# A minibinder against the putative hydrolase YxeP

The starting design was a 68-residue minibinder that laid one strand and two helices against YxeP, a putative hydrolase from Clostridium.

Target sequence: MNEIVNKQKSEFHVEIIIKGKGGHSSTPHKTRNPIIIGFEIINAINAKLAYQFDSFDDFTLVPTAFEAGAKENIIPEEAKVTYQGVFVDFSYSKILYELISKTSEAISVLYGANTEISFKNS

Starting binder: GERVPGLRQVRIRLDPRDPYGSLRRLGLELARLFERAARRAGPEQRRELRRVARRAFAFARRMARRES

Backbone model:
Amino acid sequence: MNEIVNKQKSEFHVEIIIKGKGGHSSTPHKTRNPIIIGFEIINAINAKLAYQFDSFDDFTLVPTAFEAGAKENIIPEEAKVTYQGVFVDFSYSKILYELISKTSEAISVLYGANTEISFKNS
Amino acid sequence: GERVPGLRQVRIRLDPRDPYGSLRRLGLELARLFERAARRAGPEQRRELRRVARRAFAFARRMARRES
């Protein structure tokens, strides 16, 4: 019997768009480089995943793309991080979305930047 | 994926079938990017960029330990 093969996995995709504010500065003010912020978001999400979940949680959540760039300037205006989540238990959808969005917002606020979160089911 | 036509500074695609290897590669690429940027930055920004580069490298090492 193929019941195990008939289990269906859900996929979600989340795009995090980090919009930096302020330009280059020779002042002592901290830069709002979206590439740095995007990395810090990924790092924080990884830390929260390790803290909140264990081997009994049957899901994956990984970044699938990291994009940033604009004209020739050194500090781009925005960066985009894309996450893919895969799970059978649909309750993970809300849990993981909230983890991503709250972490992204907190990190962006620390750096004086804004994030926009775009959620996509498939 | 569509970003405005123009130059891209960083574009990294990750293989979900090898997530820890992909995260290791991402961390290494970002560490190199931040180190390059630090060489061109003023003193205060250079210090921050090198700190972030070290954090990205440490992240890559943690992912490597979880790889397979």

The binder's strand ran beside the target's strand around Thr64 and Phe66, while its helices covered a target helix bearing Ile35, Ile36 and Phe39. All structures and binding changes here were computed, and none was observed experimentally.

Each variant was made from the best design so far, called the parent. Residues belong to the binder unless identified as the target's.

## V10L

Val10, on the strand, rested against the target's Phe66. With leucine there, the variant ranked far higher and became the parent. Leu10 kept that contact and added a backbone hydrogen bond to target Ala68. The longer side chain probably filled the hydrophobic space beside the strand more fully.

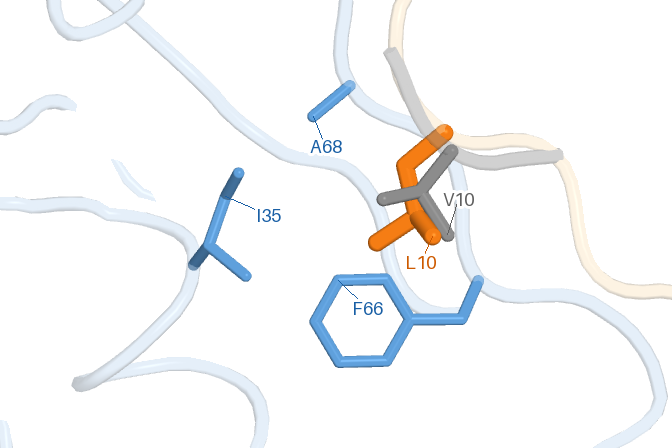
V10L, with the old side chain in gray, the new one in orange and target Ile35, Phe66 and Ala68 in blue. The close-ups each come from a single predicted structure, whose polar contacts are dashed; the description keeps to bonds found in a majority of the models.

## R8Y

Arg8, in the loop before the strand, only grazed target Ala68, Gly69 and Ala70. The tyrosine variant was expected to be a stronger binder and was carried forward. Tyr8 lay against target Asn73, Ile74 and Ile75, suggesting that a broad ring suited this loop better than a flexible, charged chain.

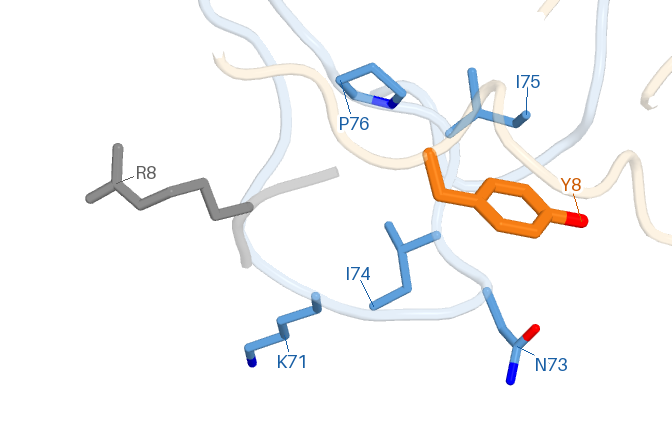
R8Y, with the old binder overlaid on the new pose, near target Asn73, Ile74 and Ile75.

## L10K and R13Y

On the strand, Leu10 touched target Ile35 and Phe66, while Arg13 met target Ala65 and formed a salt bridge with target Glu67. The double swap ranked lower and was dropped. Lys10 kept the backbone bond but lost both hydrophobic contacts, and Tyr13 replaced the salt bridge with a hydrogen bond. Either loss could have been responsible.

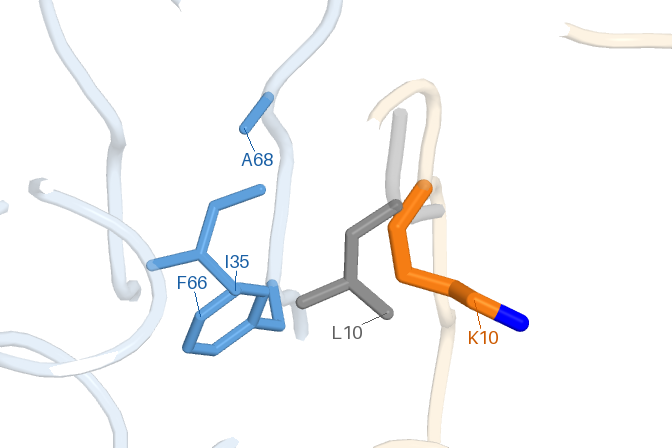
L10K beside target Ile35, Phe66 and Ala68.

## S22A and L30F

In the first helix, Ser22 had no lasting contact, and Leu30 met target Phe39 and Phe66. This variant ranked higher and became the parent. Ala22 brushed target Val62 and Pro63, while Phe30 kept leucine's partners and also reached target Ile35 and Ile42. The ring plausibly filled the groove between the target's helix and strand, although neither swap was tested alone.

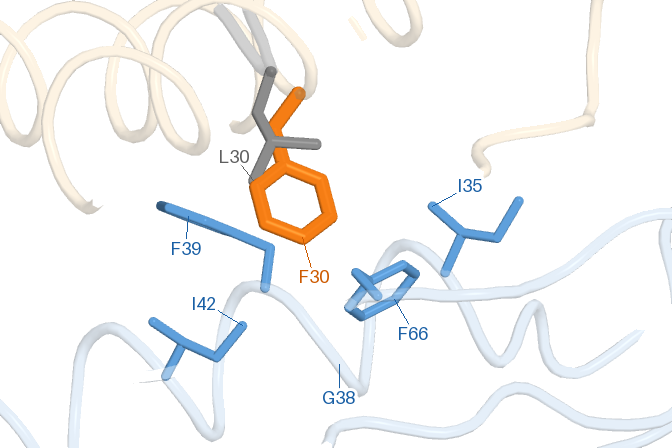
L30F among target Ile35, Phe39, Ile42 and Phe66.

## R11W

Arg11, on the strand, made only glancing contact with the target from Phe66 to Gly69. Tryptophan left the ranking about level, so the parent stayed. Trp11 lay along target Glu67, Ala68 and Gly69 and hydrogen-bonded to the backbone of the last two. Losses elsewhere may have offset this, as Tyr8 left target Ile75 and Leu33 left target Ile35.

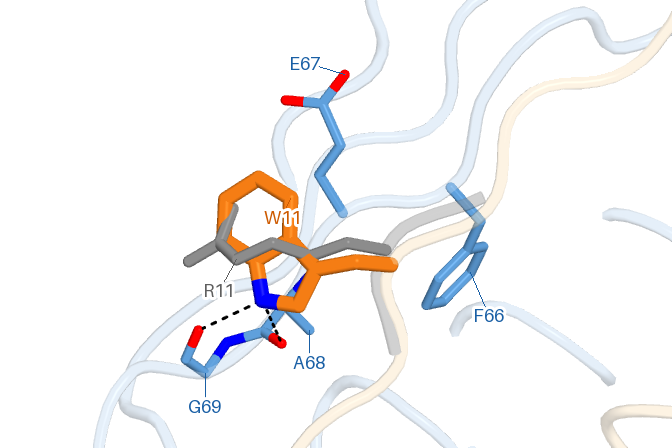
R11W alongside target Phe66, Glu67, Ala68 and Gly69.

## R40Y and Q45F

Arg40, in the first helix, skimmed target Asn73, and Gln45, in the second, leaned on target Pro28. A stronger binder was predicted, and both swaps were kept. Tyr40 found no stable partner, whereas Phe45 contacted target Ser25, Pro28 and Ile75. Added nonpolar packing at position 45 seemed the likelier explanation, but the two effects were not separated.

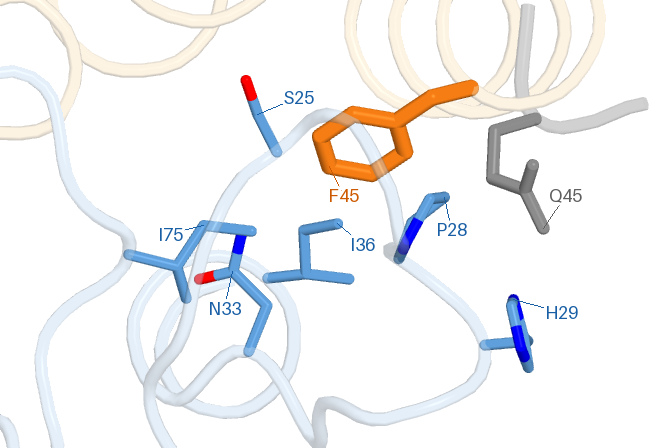
Q45F near target Ser25, Pro28 and Ile75.

## Y8A and L10V

Tyr8 now touched target Ser25, Asn73, Ile74 and Ile75, and Leu10 sat against target Phe66. Shortening both gave a variant that ranked lower and was set aside. Ala8 touched only target Glu72, while Val10 met target Ile35 and Phe66. The backbone bond to target Ala68 survived, so it did not require leucine. Losing the ring's contacts probably contributed to the decline.

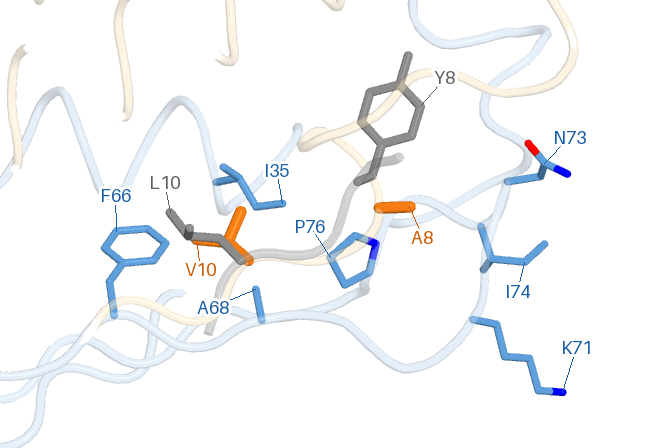
Y8A and L10V with target Ile35, Phe66, Ala68, Asn73 and Ile74.

## Y8N

Here Tyr8 alone was swapped, at its site against target Ser25 and Asn73 through Ile75. The variant was expected to be a weaker binder, and tyrosine stayed. Asn8 made a backbone hydrogen bond to target Ala70 but lost the ring's contacts. A small polar residue apparently could not replace that surface.

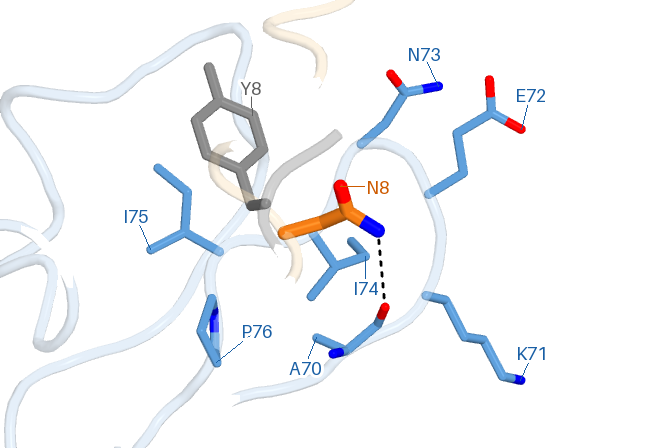
Y8N beside the target loop from Ala70 to Pro76.

## A22L

Ala22, in the first helix, lay just within reach of target Val62 and Pro63. Leucine ranked far lower and was not kept. Leu22 engaged both residues, but Leu14 lost target Pro63 and Pro19 lost target Val62. The extra bulk may have pushed these neighbors off the target.

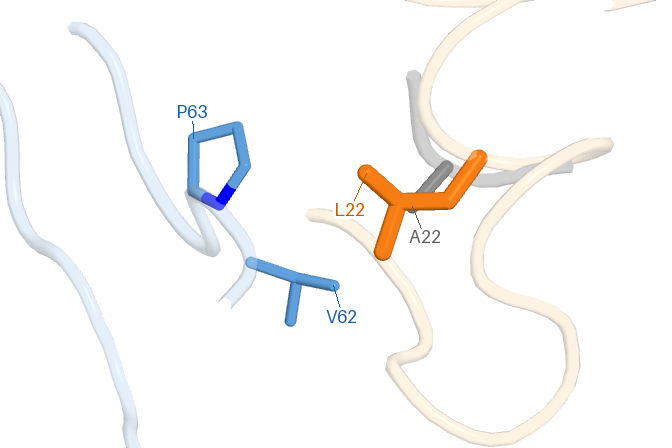
A22L next to target Val62 and Pro63.

## F34L

Phe34, in the first helix, covered target Ile35, Ile36 and Phe39. The swap gave a predicted weaker binder, leaving the parent unchanged. Leu34 retained only faint contact with target Ile36, and was probably too small to span this hydrophobic patch.

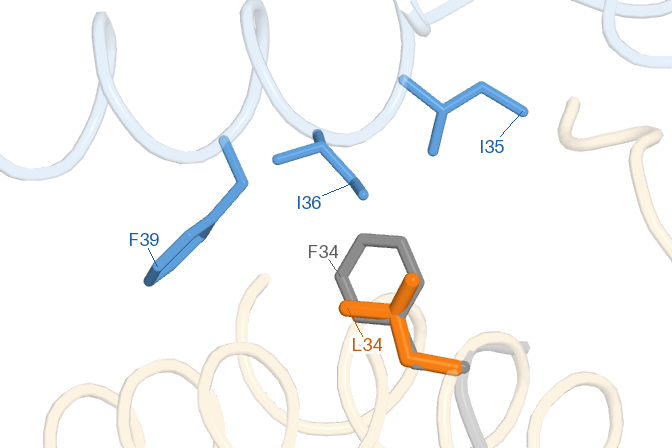
F34L facing target Ile35, Ile36 and Phe39.

## A56L

Ala56, in the second helix, sat against target Phe39. This variant ranked far lower and was discarded. Leu56 still touched that ring, but Phe30, Leu33 and Phe34 lost contact with target Ile42, Ile35 and Phe39, respectively. Despite some gains elsewhere, the larger side chain likely crowded a closely fitted core.

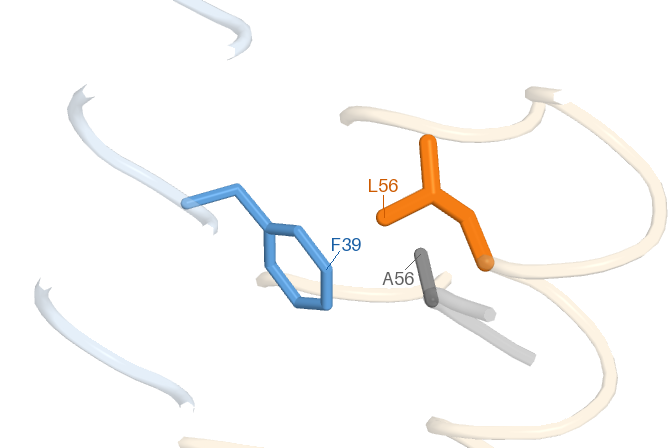
A56L opposite target Phe39.

## F59Y

Phe59, in the second helix, lay across target Phe39, Asn43 and Asn46. Adding a hydroxyl was expected to make a much weaker binder, so phenylalanine remained. Tyr59 had the same partners, though Phe34, Phe45 and Val52 each lost a hydrophobic contact. Burying the hydroxyl may have been costly, but the local contacts did not explain so large a drop.

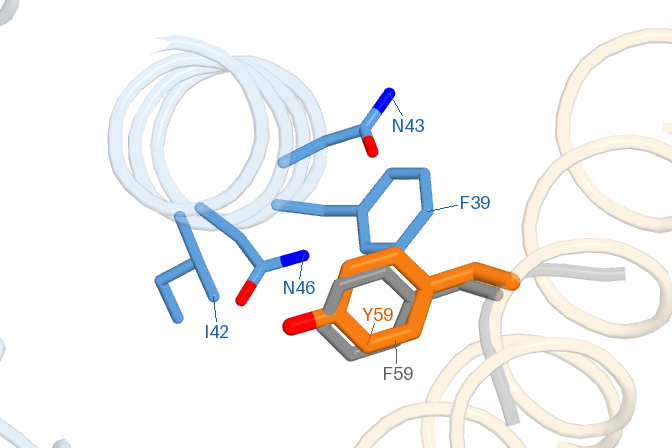
F59Y with target Phe39, Ile42, Asn43 and Asn46.

## Y8M and A56L

Tyr8 rested on target Ser25 and Asn73 through Ile75, and Ala56 on target Phe39. Swapped together, they gave a variant that ranked far lower and was dropped. It could not be placed reliably on the target, so there were no contacts to interpret. A56L had already caused a large fall alone, leaving methionine's effect unknown.

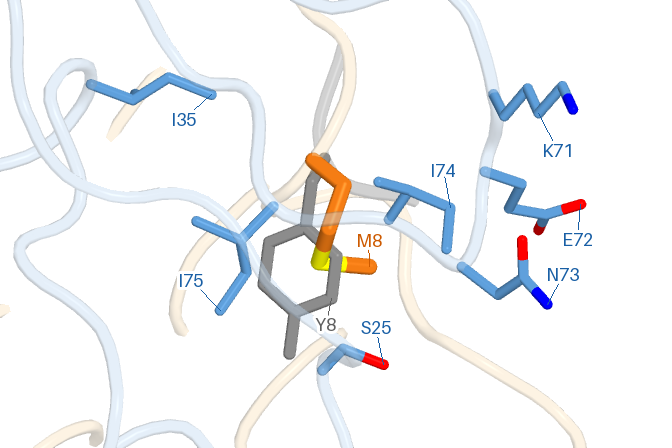
Y8M with target Ser25, Asn73, Ile74 and Ile75.

## Q9R

Gln9, just before the strand, touched target Gly69 and Ala70. Arginine ranked about the same and was not adopted. Arg9 met the same residues, and its charge apparently found nothing to pair with.

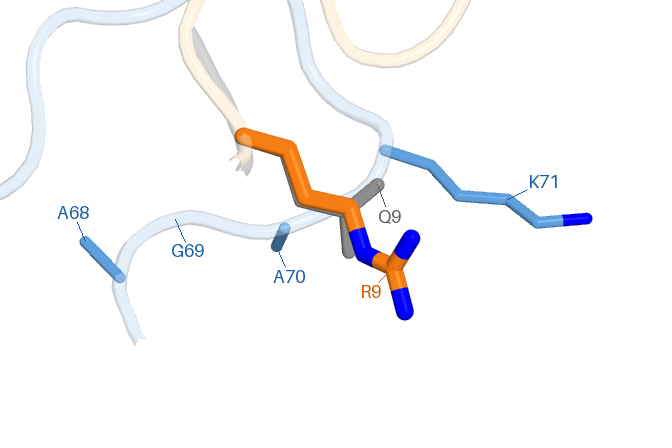
Q9R along the target from Ala68 to Lys71.

## L14F and F59Q

Leu14, on the strand, contacted target Pro63 and Thr64, and Phe59 covered target Phe39, Asn43 and Asn46. The prediction was a much weaker binder, and the parent stood. Phe14 kept a backbone bond to target Thr64 but traded target Pro63 for Ala65. Gln59 hardly reached the old ring's partners, and Arg62 lost its hydrogen bond to target Asn43. Removing the ring was a plausible cause, though L14F may have contributed.

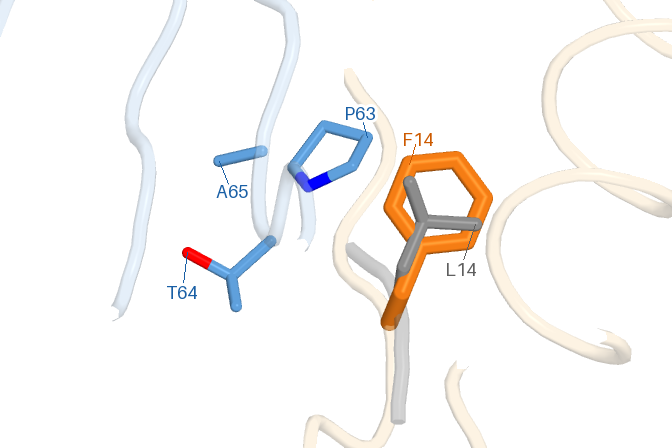
L14F beside target Pro63, Thr64 and Ala65.

## P5Q and F30Y

Pro5, in the opening loop, lightly touched target Lys71, while Phe30 sat among target Ile35, Phe39, Ile42 and Phe66. The pair ranked far lower and was not retained. Gln5 made no persistent contact. Tyr30 kept the ring's partners and hydrogen-bonded to the backbone of target Phe39, but Phe34 lost touch with that residue. The new bond may not have repaid burying a polar group, and losing proline could also have loosened the loop.

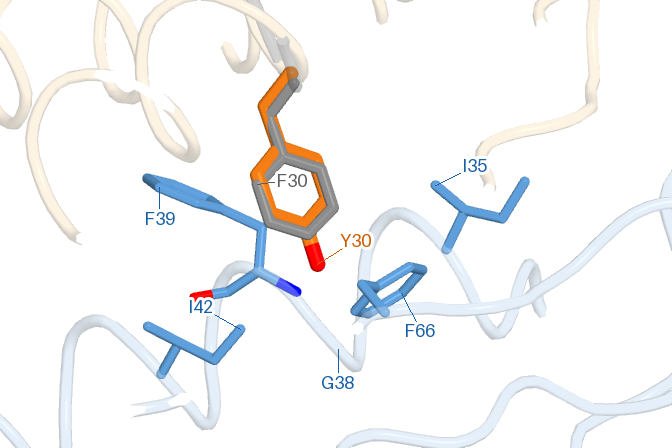
F30Y among target Ile35, Phe39, Ile42 and Phe66.

## The final design

The best design carried R8Y, V10L, S22A, L30F, R40Y and Q45F. It ranked far higher than the start, and its interface was predicted with confidence.

Final binder: GERVPGLYQLRIRLDPRDPYGALRRLGLEFARLFERAARYAGPEFRRELRRVARRAFAFARRMARRES

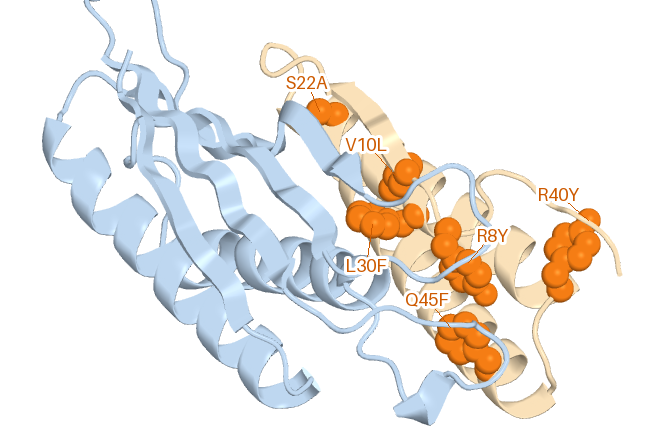
The final complex, with the target in pale blue, the binder in pale orange and side chains changed from the start as orange spheres.

## What YxeP wants from a binder

The predictions favored a strand whose Leu10, Ile12 and Leu14 paired with the backbone of target Ala68, Phe66 and Thr64, with Arg13 forming a salt bridge to target Glu67. They also favored phenylalanines at binder positions 30, 34 and 59 around target Phe39, and aromatic rings at 8 and 45 against the target loops bearing Ser25 and Ile75. Support for Phe30 and Phe45 came only from paired swaps.

The predictions argued against bulk at positions 22 and 56, where alanine fitted, and against smaller residues at 8 and 34. Variants with polar groups at 10, 30 or 59 also ranked lower, although only F59Y isolated that effect. Overall, the modelled interface rewarded nonpolar side chains that filled open space without crowding their neighbors.